Student: The target is an acetyltransferase from Clostridium, with this sequence: MNSYNLTNINHEDFNSFYELMSEAFPPIERRKLENQKKLLENDFYNIVGYKENDRVIAFIASWEFENFNFIEHFAVDNSYRGNGIGSKILKQYLNKYKNKPVFLEVEYPEDNYSKRRIEFYKRLGFSLNDYEYVQPPLEKGNELLPLKIMSYPKESDNKQLNRFRNNVYKHVYKCIEDN

The starting minibinder is: GLEDKADDILAELGPFVLAFMFMEGNEAMKALVDFTQAVDKAEDEGKLKDEDTKKKLSKLKKKAIKELKKQHKKEKDKKVKEIYKKLIKLVKEY

A model of the two together, with the target as the first chain:
Amino acid sequence: MNSYNLTNINHEDFNSFYELMSEAFPPIERRKLENQKKLLENDFYNIVGYKENDRVIAFIASWEFENFNFIEHFAVDNSYRGNGIGSKILKQYLNKYKNKPVFLEVEYPEDNYSKRRIEFYKRLGFSLNDYEYVQPPLEKGNELLPLKIMSYPKESDNKQLNRFRNNVYKHVYKCIEDN
Amino acid sequence: GLEDKADDILAELGPFVLAFMFMEGNEAMKALVDFTQAVDKAEDEGKLKDEDTKKKLSKLKKKAIKELKKQHKKEKDKKVKEIYKKLIKLVKEY
């Protein structure tokens, strides 16, 4: 396995990044190109990843808030899966932000796929929280999604989880306007 | 103040109702979130008794109540109108 280090994904990488995003996530789980490109100007939003020959082969797109980080999208190029790249990039990310909790959303563990994703994150040190949460849609759509929240390096209390929810509702899902 | 249940006024709504209220995105919900976030920050910093902080929180509280009352008056759906009434009561007691 090649040695990779986290690098910033910037404007010049955007087309490669968005190609991987589009392959990894159906339209309802991602933003349209124009809206995604605008996020490069958002002070809270950050994309890091691995590149090979100027192509983005893995990335973590996250929101860096004062008291926590939120991993919104995490993808590895399909042809690179099975080589431990997913674990490696996430470990590097968690080490970089080790002085704040890191949150992510997952589907309820109702089938083998969702259970394996939760186990993957648990092996990396995330905990599944006993907390009722509903994800608003990223783009104007109809479906509200009941999801679970996982947190690193440990389970979070209700105060932290409520703070997470209010911040992502405001800034990520844009349920209320700033100012 | 109120007990741990009042730490998050918004938690009284339950997760689906809360998501719907946030999606409304109106000035009342914005003012309410601003107030609760300022209280959370003041608690974290140990500044709830600081005079400048008290003035700021009082101003945000009054703004939240004002906007909630405006929205309550405009609202035609009986169930949503009752939610605004409940929120006004909770904020006043906070």

Tutor: All the structures and outcomes we discuss are computed predictions, not laboratory measurements.

Student: The first step is F22E, in the binder's helix 2. What does it do?

Tutor: The starting design has no reliable placement on the target, so F22 has no contacts to describe. The edit is predicted to be harmful. The variant's placement is also uncertain, which leaves the cause open, and the start remains the parent.

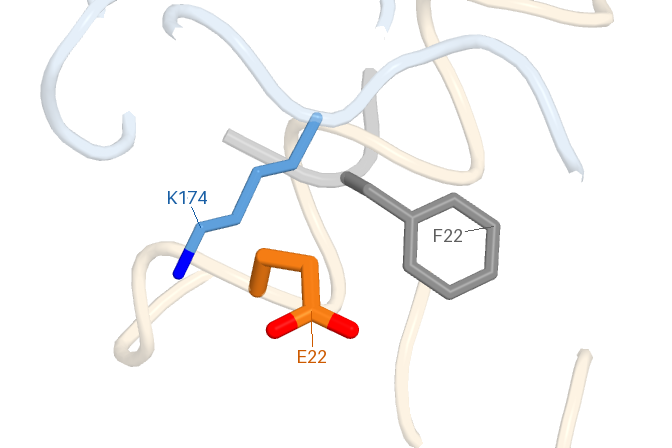
F22E near target K174, with the old binder overlaid on the new pose, the old side chain in gray, the new one in orange and the target residue in blue. Dashes in these pictures mark polar contacts in a single prediction; the text follows the consensus of the predictions, so the two can differ.

Student: What about F22V/D40L, which also alters helix 3?

Tutor: Neither old residue has a known partner. Predicted affinity is lower than the parent's. The binder still finds no convincing position, and the effects of the two edits cannot be separated.

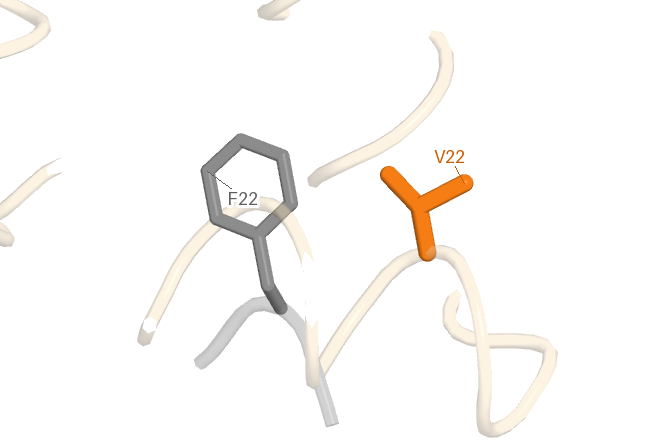
F22V, with the old binder overlaid on the new pose and no target residue near enough to draw.

Student: And F22K?

Tutor: Again we begin without trustworthy contacts for F22, and the modelled interaction gets weaker. No dependable pose explains why. Still, both charges do worse than phenylalanine, which may mean the position prefers a nonpolar side chain. The parent keeps F22.

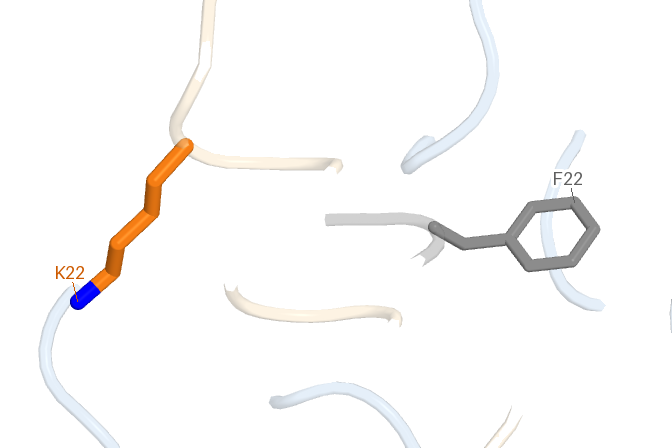
F22K, with the old binder superposed on the new pose and no target residue within drawing range.

Student: What happens with N26Y, in helix 3?

Tutor: N26 has no contacts we can assign. Predicted affinity is far higher, and this variant becomes the parent. The binder now has a defined position, where Y26 lies against target K170 and K174 and forms a hydrogen bond to the K170 backbone. Tyrosine probably suits the site because its ring can rest on the lysines' hydrocarbon stems while its hydroxyl offers a hydrogen bond.

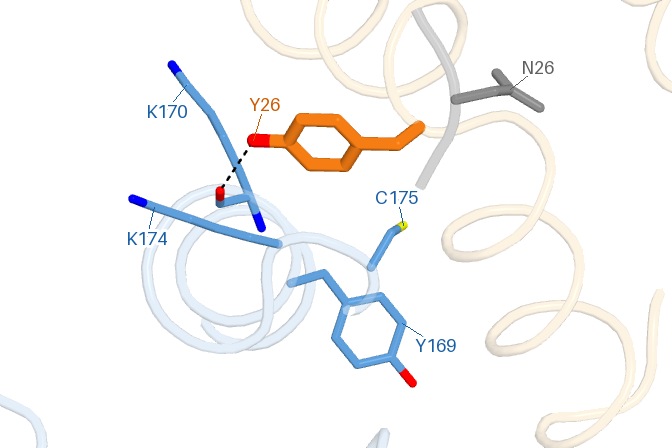
N26Y among target Y169, K170, K174 and C175, with the old binder overlaid on the new pose.

Student: How does E3G/L10K, in helix 1, compare with that parent?

Tutor: Binder E3 makes a salt bridge with target R163 and a hydrogen bond to N166, while L10 only grazes target R165. The pair is predicted to be severely damaging and is dropped. The binder can no longer be placed with confidence. Glycine may loosen the helix, and lysine may be repelled by R165, but this step cannot tell us which matters.

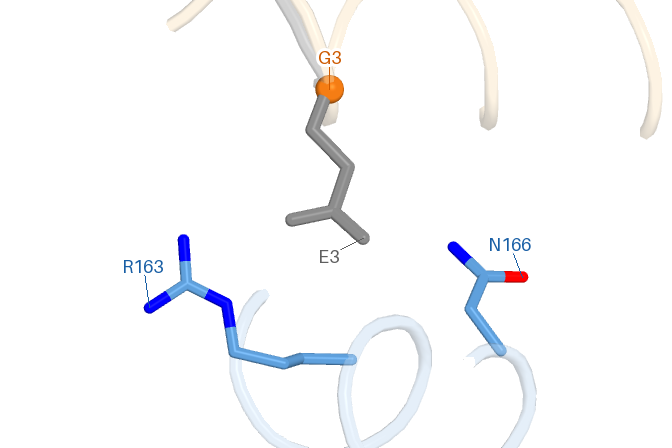
E3G beside target R163 and N166, with the variant overlaid on the parent's pose.

Student: What about F16Y/F22L, both in helix 2?

Tutor: F16 rests against target V134, L144 and P146, and F22 against target Y169. The modelled interaction gets much weaker, so the parent stands. Y16 keeps the same partners, and L22 touches Y169 and target P136. Elsewhere, binder A19 trades Y169 for L144, M23 loses P136, and P15 and Y26 pick up target Y133 and E177 respectively. An added hydroxyl or a missing ring may shift the fit, though neither edit is isolated.

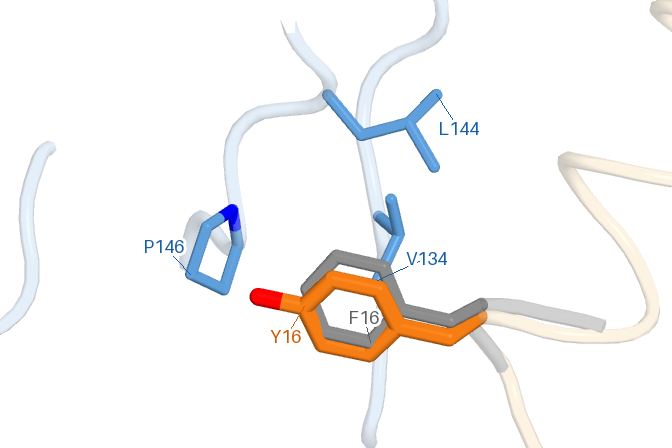
F16Y with target V134, L144 and P146.

Student: And A19S/K41I?

Tutor: A19, in helix 2, sits against target V134 and Y169, and K41, in helix 3, forms a salt bridge with target E66. This step is predicted to be strongly deleterious and is not kept. S19 retains only V134, I41 has no lasting partner, and binder E3 loses its hydrogen bond to target N166. The cost could come from a hydroxyl in a nonpolar spot, the lost charge pair, or both.

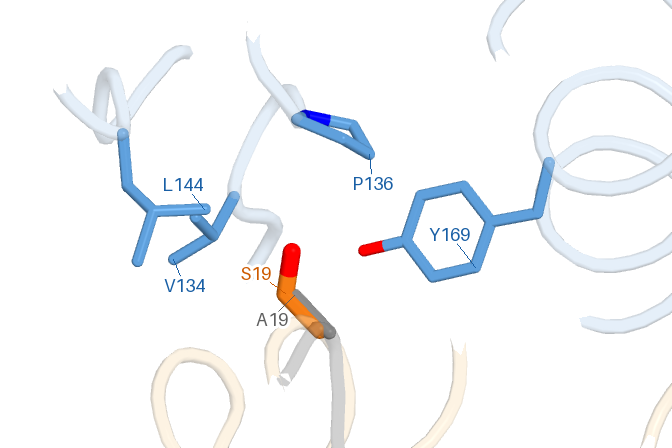
A19S with target V134, P136, L144 and Y169.

Student: What does D7S/D34E do?

Tutor: In helix 1, D7 touches target N162, pairs with the charge of R165 and hydrogen-bonds to N166. In helix 3, D34 makes a salt bridge with target K170. Predicted affinity is much lower, and the parent is unchanged. S7 holds only N162, whereas E34 preserves the bridge and binder Q37 gains a hydrogen bond to target N167. Losing the D7 carboxylate looks the likelier cause, but that is an inference from a double edit.

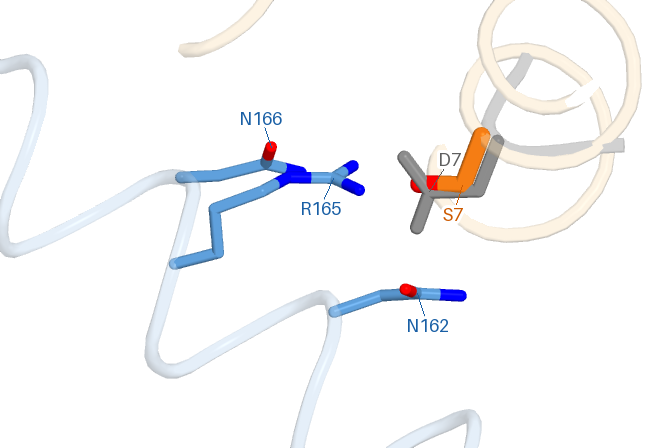
D7S with target N162, R165 and N166.

Student: How does M23D, in helix 2, fare?

Tutor: M23 nestles against target P136, P137 and L144. The edit is predicted to be very harmful, so methionine stays. The variant has no reliable binding position. Aspartate is short and charged, and it probably can neither fill that nonpolar patch nor make up for the water it would have to shed there.

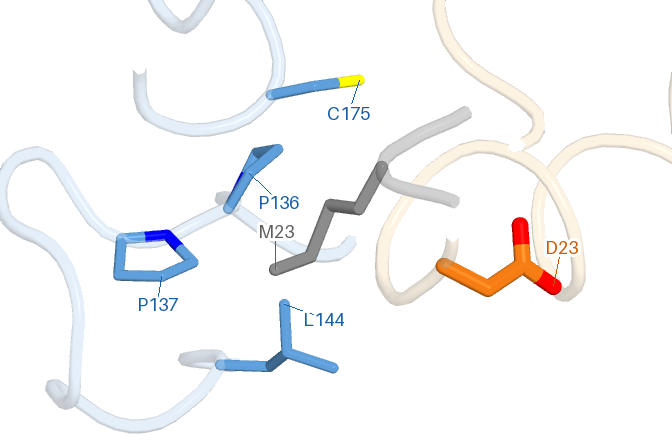
M23D near target P136, P137, L144 and C175, with the variant overlaid on the parent's pose.

Student: What about L18I, in the same helix?

Tutor: L18 leans on target R165. The swap is predicted to be neutral and is not carried forward. I18 touches the same arginine, and binder Q37 gains a hydrogen bond to target N167. Either of these similarly sized side chains seems able to cover the arginine's stem.

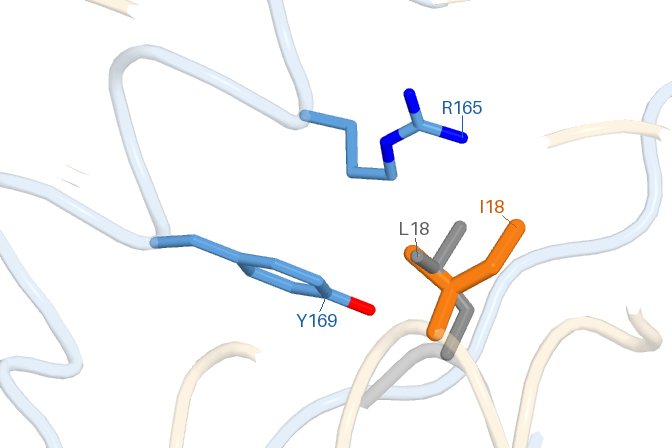
L18I with target R165 and Y169.

Student: And F22L/Y26W?

Tutor: F22 contacts target Y169, while Y26 lies along target K170 and K174 and bonds to the K170 backbone. The modelled interaction becomes far weaker, and neither edit is kept. L22 still meets Y169, W26 spreads across target Y169, K170, Y173 and K174, and binder A19 adds target L144, but the backbone hydrogen bond is gone. Broader contact may not replace that bond. However, F22L appears in two sharply weaker variants, so the missing phenylalanine could also be responsible.

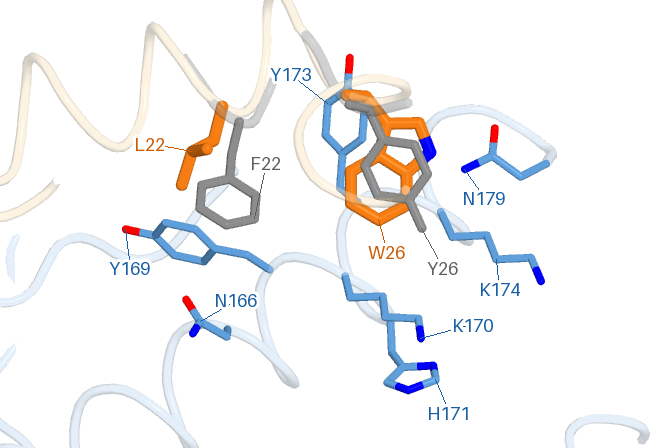
F22L/Y26W with target N166, Y169, K170, H171, Y173, K174 and N179.

Student: What does E3S do by itself?

Tutor: E3 has its salt bridge to target R163 and its hydrogen bond to N166. The edit is predicted to be tolerated, with no real gain, so the parent keeps E3. S3 makes no persistent target contact, which suggests those bonds are dispensable. The damage from E3G/L10K therefore more likely involves glycine itself or the lysine at position 10.

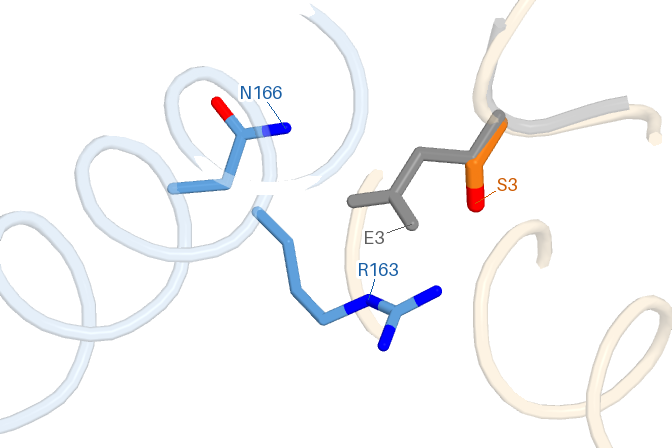
E3S with target R163 and N166.

Student: How about K30A, in helix 3?

Tutor: Binder K30 lies against target K170. The edit is predicted to be beneficial and joins the parent. A30 still touches K170, so alanine probably keeps the useful packing while removing the repulsion between two neighbouring positive charges.

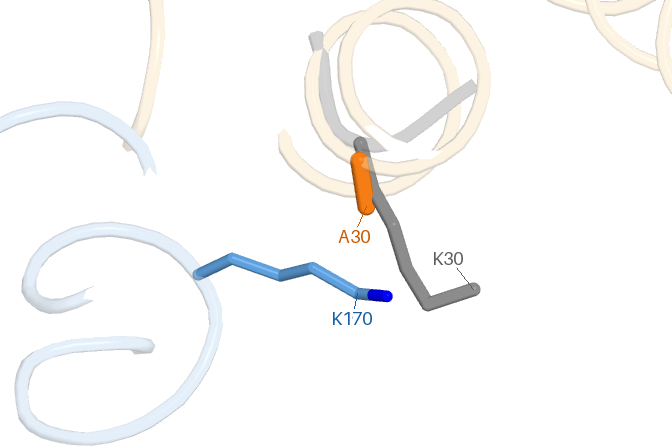
K30A with target K170.

Student: What happens with F16E?

Tutor: F16 covers target V134, L144 and P146. Predicted affinity is about the same, and the parent retains F16. E16 only brushes V134 and L144, while binder A19 gains contact with L144. The contacts do not really explain why losing the ring costs so little. Perhaps this position is exposed enough for glutamate to turn toward water.

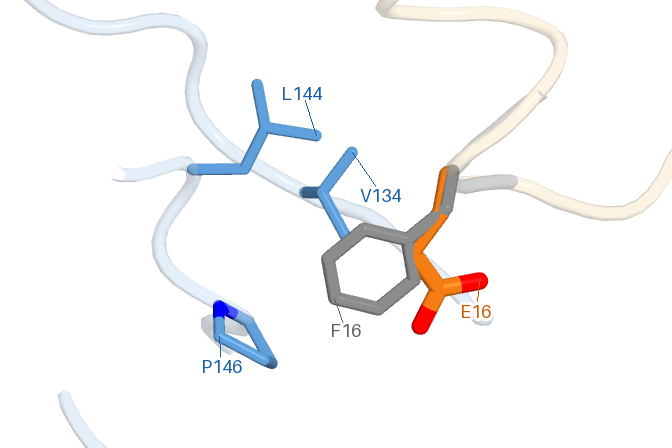
F16E with target V134, L144 and P146.

Student: And L18I/F20K, in helix 2?

Tutor: L18 rests on target R165, and F20 on target L144. Together the edits are predicted to be helpful, and both enter the parent. I18 and K20 keep those same partners, so the contacts offer no explanation. L18I alone is neutral in an earlier parent, which points toward F20K or the combination. Lysine might touch L144 with its stem while leaving its charge in water.

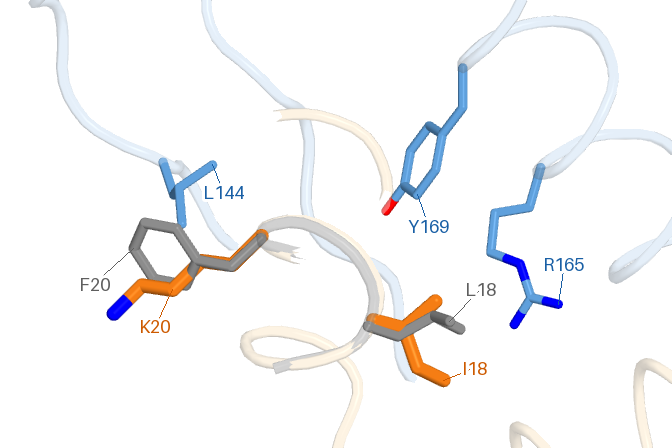
L18I/F20K with target L144, R165 and Y169.

Student: What does D34E do alone?

Tutor: D34 forms a salt bridge with target K170. The edit is predicted to be harmless, but brings no advantage and is left out. E34 makes only glancing contact with K170, so the bridge seems to matter little here. Although the parent differs, this supports D7S as the costly part of D7S/D34E.

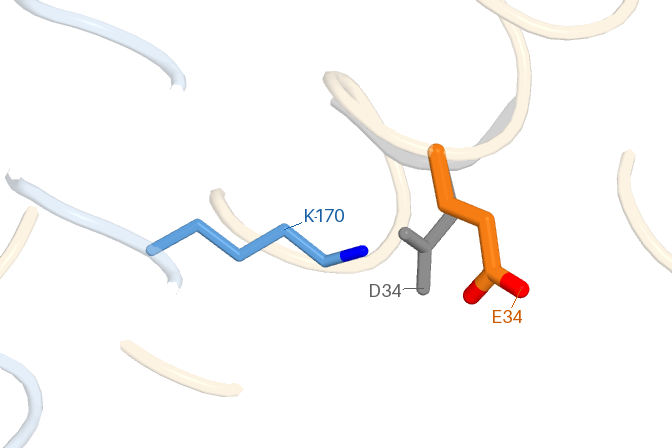
D34E with target K170.

Student: Which design is best overall?

Tutor: The one carrying L18I/F20K/N26Y/K30A. Its predicted affinity is far higher than the start's, and its interface is modelled with confidence. Its sequence is: GLEDKADDILAELGPFVIAKMFMEGYEAMAALVDFTQAVDKAEDEGKLKDEDTKKKLSKLKKKAIKELKKQHKKEKDKKVKEIYKKLIKLVKEY

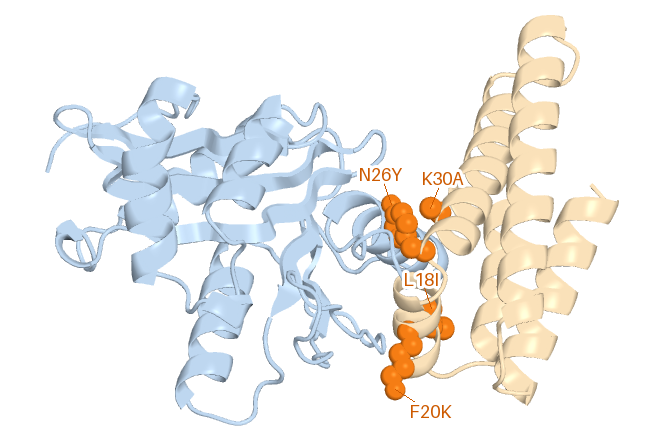
The whole final complex, with the target in pale blue, the binder in pale orange and the side chains that differ from the start as orange spheres.

Student: So what does this target want from a binder?

Tutor: The predictions most clearly favor tyrosine at binder position 26, lying on target K170 and K174 with a backbone hydrogen bond, and a long nonpolar side chain like methionine at 23, against target P137, L144 and C175. They also favor a small, uncharged residue at 30, beside K170, and phenylalanine at 22, against target Y169.

With less certainty, because the evidence comes from paired edits, they favor aspartate at 7 facing target R165 and N166, alanine at 19 against V134 and Y169, lysine at 41 opposite E66, and lysine at 20 beside L144. Binder positions 3, 16, 18 and 34 each accept a substitution with little predicted change, so a visible contact is not always a needed one.

The predictions argue against aspartate at 23, a charge at 22 and a positive residue at 30. They also suggest caution with leucine at 22, tryptophan at 26, glycine at 3 and lysine at 10, although none of those is tested alone.